# Side-chain swaps in a minibinder against CoA ester lyase

The target is a CoA ester lyase from Pseudomonadota, or possibly one domain of it.

Target sequence: MLSYLFVPGDSARKMEKALESGAGALILDLEDAVGPDAKGAARDLVAAFLGKPAPMPRLVRVNALDTGLTEADIAATAGVGPAGYVLPKAEGRDDIEALSRLMDRHGAAAECGVLVIATETVRAVRTLLSQDWSHPRLTGMAWGGEDLAADLGATANRGLDGHYLSPFRFARDAMLFAAKSAGVAAIDSVFTDFRDEAGLAAEAETAAGCGFDGKLAIHPAQVAPIHQAFTPTDAQIDWARRVVSAMAQAGDGVARLDGKMLDRPHLKQAQAILKRAEAVDGGRRQDPTARPQRAQP

Starting binder, 85 residues: SKLDELAEKIVEELDNEYRKKVVRETFKELEEELEKTGKKYNEEELYKLIGNINDEKAAEMPPGSARVTDKKILDITKRVMKVLQ

Predicted starting complex, target first:
């Protein structure tokens, strides 16, 4: 998914509005967006919402394992078929396994996945490169700097220029490596100033250039800029198609493009670009040579 | 105006300075939007309009500090409907 839009699970109005957002997926939030006394009512609202058709996959962010609330969140929602669960404050594979056991207990489908937010504690950041996070249910890893700042005792996570400070860039990159090692989606953090479209676009473009697969969103207005940043350009698609063609035509011989030798890294990059382009066009089913051109986001 | 009077009445019912500020700003923008469009909103349309304006103003406050429930938004909507009748 190119975008994952957070929606408070205690507002039927906001969940309904989110269906029109064009987001790649919705994250229905039972955690920080929902007060302690509202958790029960929010579970009922989320379950009712999941019972209705939607144009995108919907995940549920459960309360963290150490709250004692996680099992009730899953018990209320697993039977209505969410696409997956988002586990906040995850600190390693053991937490993914613990969530998976709760999901199995309450009859979640085998294809119901897990997305973790893996940078919300200092301990989590330390484990990103020190253990293998892969798990059969794991479909993605996301990073976030807000809770991490509190756990570090930091007074800010960004400098005056709006860029992340060094400890947060390290956490972001460590999570990227962990996600790629596990073979799952790497998801960039929220951009909290939803009115700053240029800042959002720049941050999303940097993440896409680093190899991230998508970005978390906190407002529907962020969806289109995020999708634009993660959509391969026509020039990138053309290059990637030409690389694949040249490599296939050469067979065991030396492939060349524009007088330059091609090798396995060029093929991998080209295949990744085309895979991303197919995922984007799959929702629109457009071919610029024979059909109306792809609508701009 | 009658909307200004309603806004202050609702503000007096609140116990949080962030929510008070957001309600005042919501009514200010609501009045501007009603005057600009000249549209007569039914309850459902007004509920969505007020909810959207309130969401945008609340997002300018510290996270979670000014959030109101859907039930409260609906209550405000019904009271606005009475004033506009």
């Amino acid at each position: 998914m190119l975008s994952y839009l957070f929606v408070p699970g205690d507002s039927a109005r906001k969940m309904e509005k989110a269906l029109e957002s064009g987001a790649g997926a919705l994250i229905l939030d039972l955690e920080d967006a929902v007060g302690p006394d509202a958790k029960g009512a929010a579970r009922d609202l989320v379950a009712a919402f999941l019972g209705k058709p939607a144009p995108m996959p919907r995940l549920v962010r459960v309360n963290a394992l150490d709250t004692g609330l996680t099992e009730a969140d899953i018990a209320a929602t697993a039977g209505v078929g969410p696409a997956g669960y988002v586990l906040p404050k995850a600190e390693g594979r053991d937490d993914i396994e613990a969530l998976s056991r709760l999901m199995d207990r309450h009859g979640a489908a085998a294809e119901c996945g897990v997305l973790v937010i893996a940078t919300e504690t200092v301990r989590a950041v330390r484990t990103l490169l020190s253990q293998d996070w892969s798990h059969p249910r794991l479909t993605g890893m996301a990073w976030g700097g807000e809770d991490l700042a509190a756990d570090l005792g930091a007074t800010a996570n960004r400098g005056l220029d709006g860029h992340y400070l060094s400890p947060f860039r390290f956490a972001r990159d460590a999570m990227l490596f962990a996600a790629k090692s596990a073979g799952v989606a790497a998801i960039d953090s929220v951009f909290t100033d939803f009115r700053d479209e240029a800042g959002l676009a720049a941050e999303a473009e940097t993440a896409a250039g680093c190899g991230f697969d998508g970005k978390l969103a906190i407002h529907p207005a962020q969806v289109a800029p995020i999708h634009q940043a993660f959509t391969p350009t026509d020039a990138q698609i053309d290059w990637a198609r030409r690389v694949v063609s040249a490599m296939a035509q050469a067979g065991d011989g030396v492939a060349r493009l524009d007088g330059k030798m091609l090798d396995r890294p060029h093929l991998k990059q080209a295949q990744a670009i085309l895979k991303r382009a197919e995922a984007v066009d799959g929702g629109r089913r457009q071919d610029p040579t024979a059909r109306p051109q792809r609508a701009q986001p | 105006s009658k909307l200004d009077e309603l806004a202050e009445k609702i503000v007096e019912e609140l116990d949080n300075e962030y929510r008070k500020k957001v309600v005042r700003e919501t009514f200010k923008e609501l009045e501007e939007e009603l005057e600009k469009t000249g549209k007569k909103y039914n309850e459902e349309e007004l509920y969505k309009l007020i909810g959207n304006i309130n969401d945008e103003k609340a997002a300018e406050m510290p996270p979670g500090s000014a959030r109101v429930t859907d039930k409260k938004i609906l209550d405000i909507t019904k009271r606005v409907m009475k004033v506009l009748q």

The site on the target combines a positively charged helix (Arg13, Lys14, Lys17), nearby polar loop residues (Asp10, Ser11, Asp32) and a patch formed by Phe194, Arg195 and His219. The binder faces it with helix 3, helix 4 and the loop between them.

All structures and binding outcomes here are predicted, and none has been measured. Each candidate is built on the running best, initially the starting binder, and compared with it. Residues below belong to the binder unless assigned to the target.

## Asp55Ile

What would you expect Asp55Ile to do to binding strength, if anything? It is predicted to weaken it greatly. Asp55, on helix 3, forms salt bridges with target Arg13 and Lys14. Isoleucine has no charge to offer either, which probably explains why no reliable complex emerges.

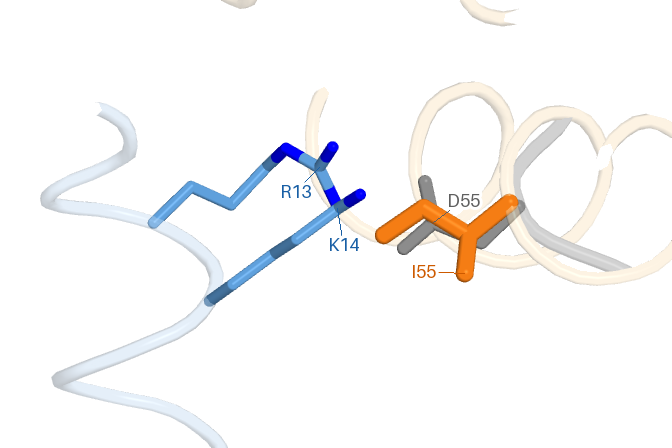
Asp55Ile laid onto the earlier pose near target Arg13 and Lys14, with the old side chain gray, the new one orange and target residues blue. In every panel, a dashed line is a polar contact in that particular model; some don't hold up in repeat predictions, and the text doesn't count them.

## Glu56Asp

If the binder carried Glu56Asp, would binding get stronger? Yes, the prediction is stronger binding. Glu56, on helix 3, only grazes target Arg195, whereas Asp56 rests against target Phe194 and hydrogen-bonds to target His219. Asp55 also gains packing against target Lys14. The shorter side chain seems to place the same charge more usefully, and Asp56 joins the running best.

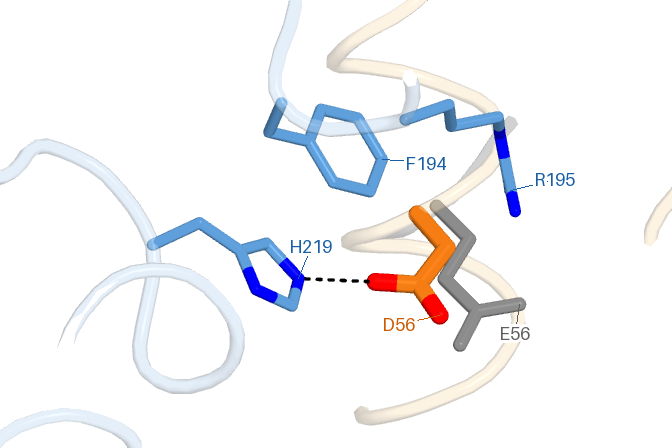
Glu56Asp beside target Phe194, Arg195 and His219.

## Gly51Ala

What does Gly51Ala do to the interaction? It loosens the modelled interaction sharply. Gly51, on helix 3, just brushes target Arg13, and with alanine the binder has no dependable placement. The helix may pass too close to the target here to fit even a methyl group.

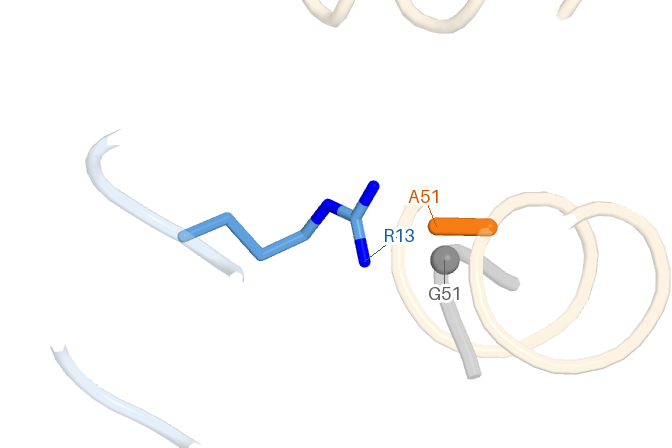
Gly51Ala beside target Arg13.

## Arg67Tyr

Is the Arg67Tyr candidate going to bind worse? Yes, far worse, by prediction. From the loop, Arg67 lies against target Pro8, forms a salt bridge with target Asp10 and hydrogen-bonds to the backbone of target Ala33. Tyrosine leaves the binding arrangement uncertain. It removes a positive charge near target Lys14, but that relief apparently cannot make up for arginine's contacts.

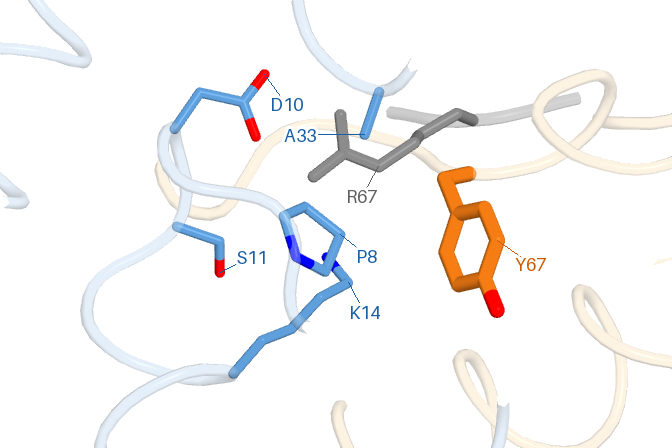
Arg67Tyr among target Pro8, Asp10, Lys14 and Ala33.

## Asp56Ser + Arg67Glu

Would ordering Asp56Ser + Arg67Glu give you a better binder? No, a worse one is predicted, with no well-defined complex. Serine may fall short of target Phe194 and His219, which Asp56 reaches, while glutamate puts a negative charge where Arg67 pairs with target Asp10. Either swap, or both, could be responsible.

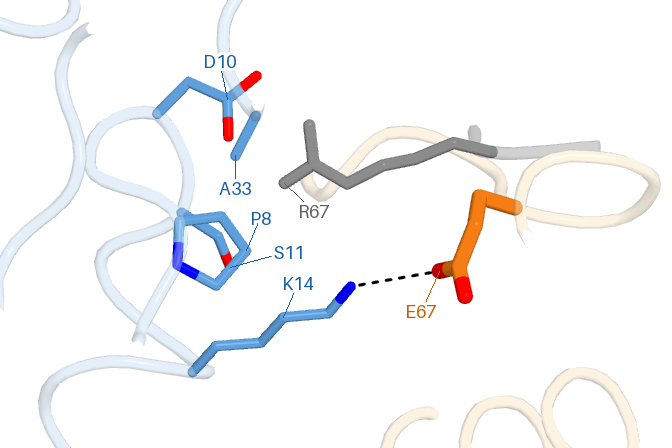
Arg67Glu among target Pro8, Asp10, Lys14 and Ala33.

## Asp56Met

Does Asp56Met improve, impair or maintain binding? It is expected to impair it severely, and the binder cannot be placed with confidence. Methionine could in principle cover target Phe194, but it is a poor substitute for aspartate's hydrogen bond to target His219. Nonpolar bulk alone seems insufficient here, and Asp56 stays.

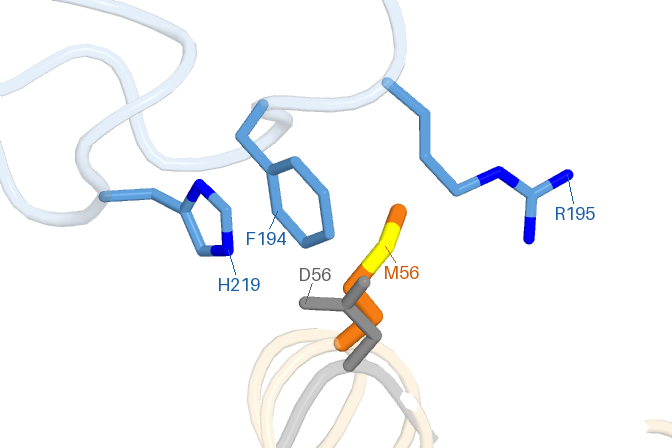
Asp56Met near target Phe194, Arg195 and His219.

## Ala59Leu

How would you expect Ala59Leu to affect binding, if at all? Predicted binding strengthens. This helix 3 position leans on target Phe194 both before and after the swap. The partner is unchanged, so the gain plausibly comes from leucine covering more of the aromatic ring. The running best now carries Asp56 and Leu59.

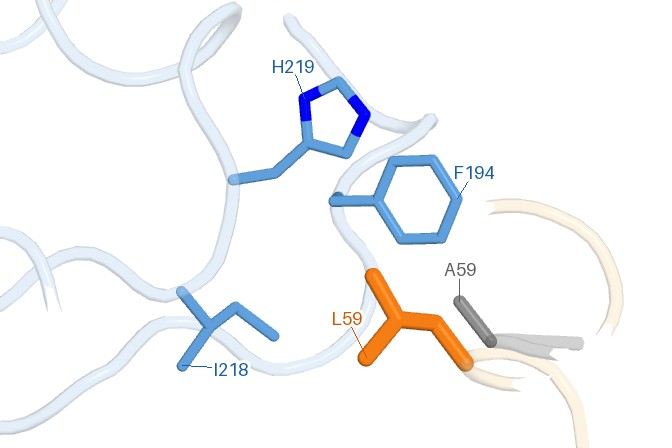
Ala59Leu beside target Phe194, Ile218 and His219.

## Asp55Glu

With Asp55Glu, would the binder hold the target more strongly? No, computed binding becomes much weaker. Asp55 pairs with target Arg13 and Lys14 and also presses against the lysine. Glutamate keeps the charge yet yields no trustworthy pose, suggesting that one extra methylene group spoils the fit.

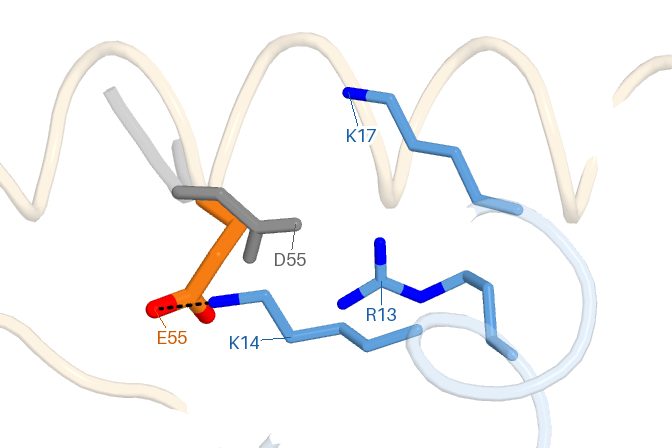
Asp55Glu facing target Arg13, Lys14 and Lys17.

## Asp70Gln

What happens to the interaction with Asp70Gln? It is predicted to loosen greatly. Asp70, on helix 4, hydrogen-bonds to target Ser11 and the backbone of target Ala12 and Arg13, and forms a salt bridge with that arginine. A short acid suits backbone NH groups at the start of a helix. Longer, neutral glutamine probably cannot reproduce this network, and no convincing complex appears.

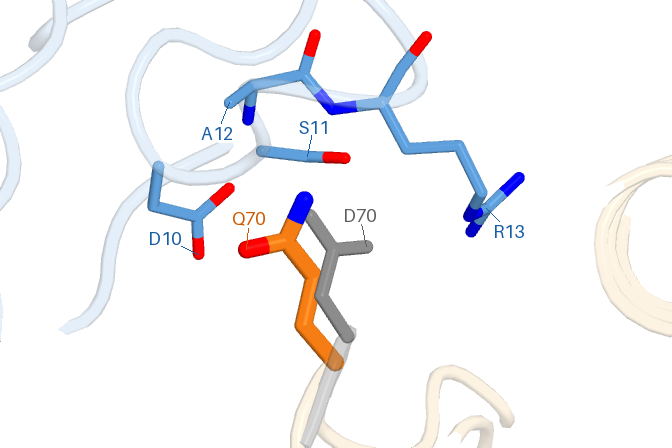
Asp70Gln laid onto the earlier pose, with target Asp10, Ser11, Ala12 and Arg13.

## Ile73Glu

Will the Ile73Glu candidate bind worse? Yes, it is modelled as binding much worse. Ile73, on helix 4, makes only glancing contact with target Arg13. Glutamate might seem a natural partner for arginine, yet the binder's placement becomes unreliable. That faint contact does not explain the loss, though a nonpolar residue here may support the binder's own fold.

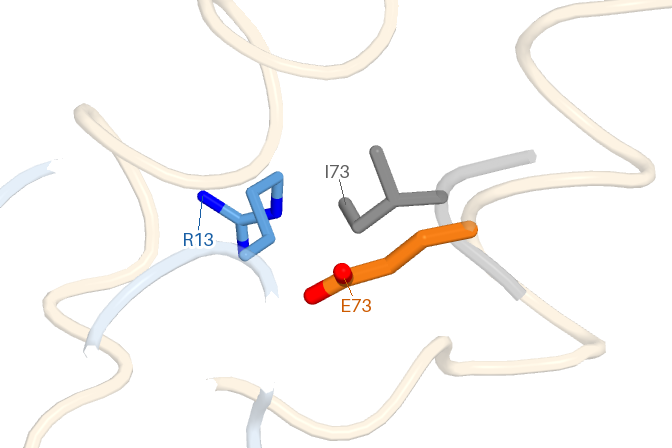
Ile73Glu laid onto the earlier pose beside target Arg13.

## Gly51Lys

Would Gly51Lys give you a better binder than the running best? No, the prediction is a far worse one, without a settled pose. Where glycine skims target Arg13, lysine adds bulk and a like charge. Since neutral alanine also fares badly, crowding is the simpler shared explanation, with repulsion perhaps adding to it.

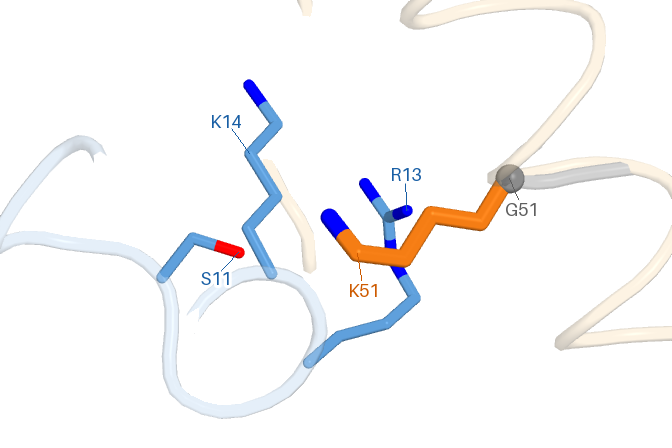
Gly51Lys laid onto the earlier pose near target Ser11, Arg13 and Lys14.

## Arg19Gln

By your estimate, does Arg19Gln improve, impair or maintain binding? It improves predicted binding. Position 19 sits on helix 2, where neither arginine nor glutamine keeps a consistent contact with the target, so the interface offers no explanation. Gln19 is carried forward with Asp56 and Leu59.

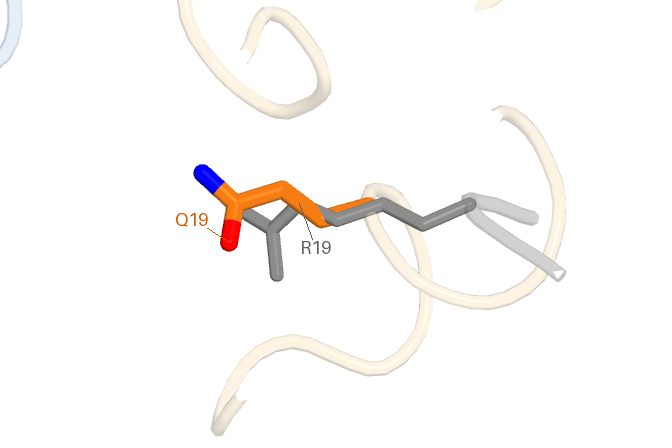
Arg19Gln, with no target residue close enough to draw.

## Asp55Glu + Arg67Trp

What effect, if any, would you expect from Asp55Glu + Arg67Trp? Computed binding weakens drastically, and no clear binding arrangement remains. The pair lengthens the acid that meets target Arg13 and Lys14 and removes the positive partner of target Asp10. Asp55Glu alone already causes a large loss, so tryptophan's share is unknown.

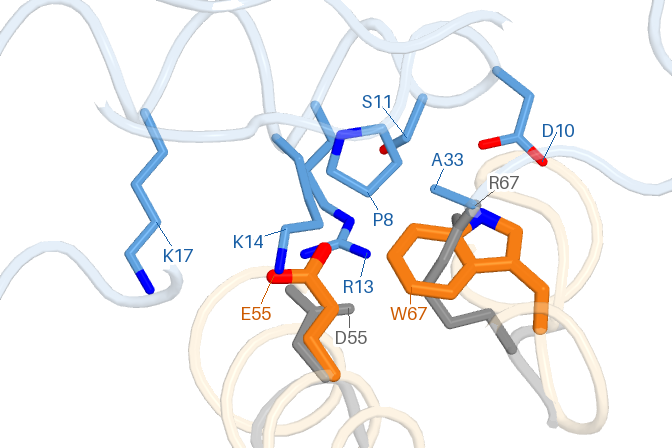
Asp55Glu + Arg67Trp laid onto the earlier pose, with target Pro8, Asp10, Arg13, Lys14 and Ala33.

## Arg67His

If the binder carried Arg67His, would it bind more strongly? No, binding is expected to weaken. Histidine scarcely reaches target Asp10, giving up arginine's salt bridge and its contacts with target Pro8 and Ala33. Asp55 gains a salt bridge with target Lys17, apparently too little compensation. Histidine is shorter and mostly neutral, which points to a need for both reach and charge.

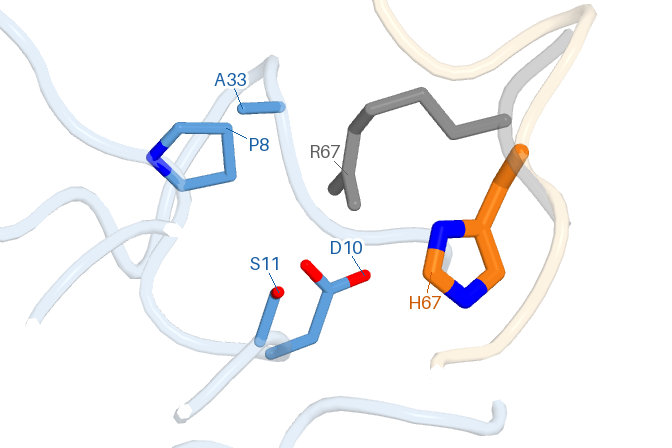
Arg67His near target Pro8, Asp10, Ser11 and Ala33.

## Asn52Phe + Ile73Phe

What does Asn52Phe + Ile73Phe do to the interaction? The predicted interaction loosens severely, leaving the pose in doubt. Asn52, on helix 3, hydrogen-bonds to target Lys17, which a phenylalanine side chain cannot do. The second ring may crowd the spot where Ile73 lightly meets target Arg13, but the two effects cannot be separated.

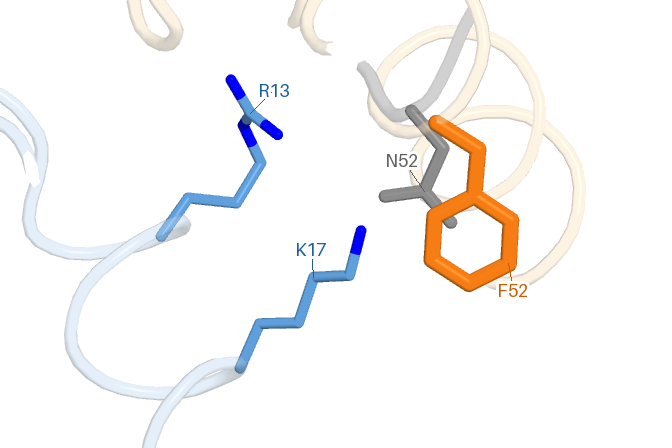
Asn52Phe laid onto the earlier pose beside target Arg13 and Lys17.

## Asn52Asp + Ile73Leu

Is the Asn52Asp + Ile73Leu candidate going to bind worse? No, it is predicted to bind better. Asp52 turns the hydrogen bond with target Lys17 into a salt bridge, and Leu73 settles against target Arg13, which isoleucine hardly reaches. Both swaps preserve size and could help, though neither is tested alone. Both enter the running best.

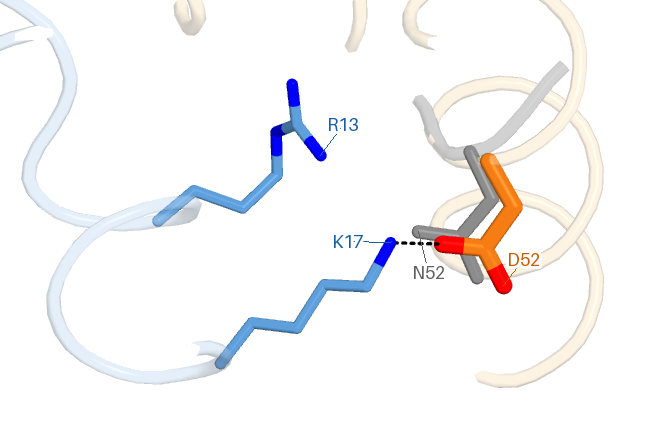
Asn52Asp beside target Arg13 and Lys17.

## Leu59Met

Would ordering Leu59Met get you a better binder? No, a much worse one, as computed. Like leucine, methionine lies against target Phe194 and His219, but contacts change elsewhere. In the loop, Pro63 loses its packing against target Asp32, and Gly64 loses its backbone hydrogen bond to the same residue. Lys57 also ceases to sit near the like-charged target Arg195. The longer side chain may shift the binder enough to unseat the loop, and Leu59 stays.

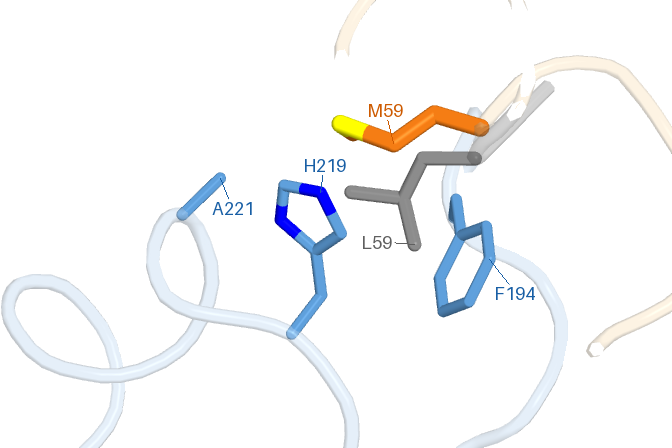
Leu59Met with the old binder laid onto the new pose, near target Phe194, His219 and Ala221.

## Arg19Gln + Asn52Asp + Glu56Asp + Ala59Leu + Ile73Leu

The overall best design carries these five swaps. It is predicted to bind far better than the starting binder, with a confidently modelled interface.

Final sequence: SKLDELAEKIVEELDNEYQKKVVRETFKELEEELEKTGKKYNEEELYKLIGDINDDKALEMPPGSARVTDKKLLDITKRVMKVLQ

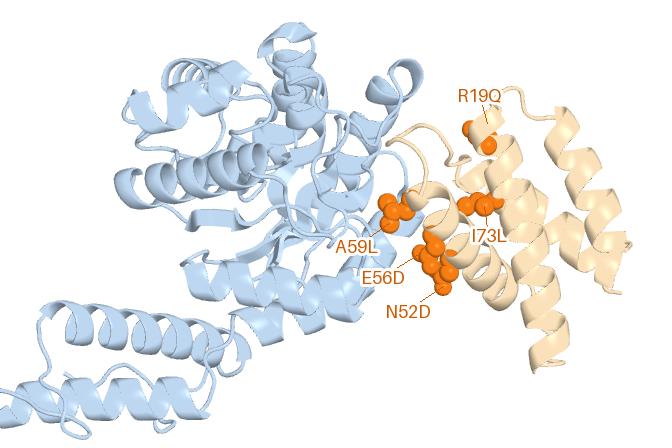
The whole final complex, with the target pale blue, the binder pale orange and side chains that differ from the start as orange spheres.

## What this target wants from a binder

The predictions favor short acids along the target's positive helix: Asp55 at target Arg13 and Lys14, Asp70 at target Ser11 through Arg13, and probably Asp52 at target Lys17. In the binder's loop they favor Arg67, which spans target Pro8, Asp10 and Ala33, with Pro63 and Gly64 held against target Asp32.

At target Phe194 and His219, the preferred partners are a short acid at 56 and leucine at 59, while Glu60 pairs with target Arg195. Tyr47 and Leu73 supply packing against target Arg13, although Leu73 is supported only jointly with Asp52. Gln19 is favored for reasons the contacts do not reveal.

The predictions argue against adding bulk at Gly51, lengthening or neutralizing the key aspartates, replacing Arg67, or placing glutamate at 73 or methionine at 59. Matching charge or polarity appears to be only a beginning at this site, where side-chain length and shape must also fit.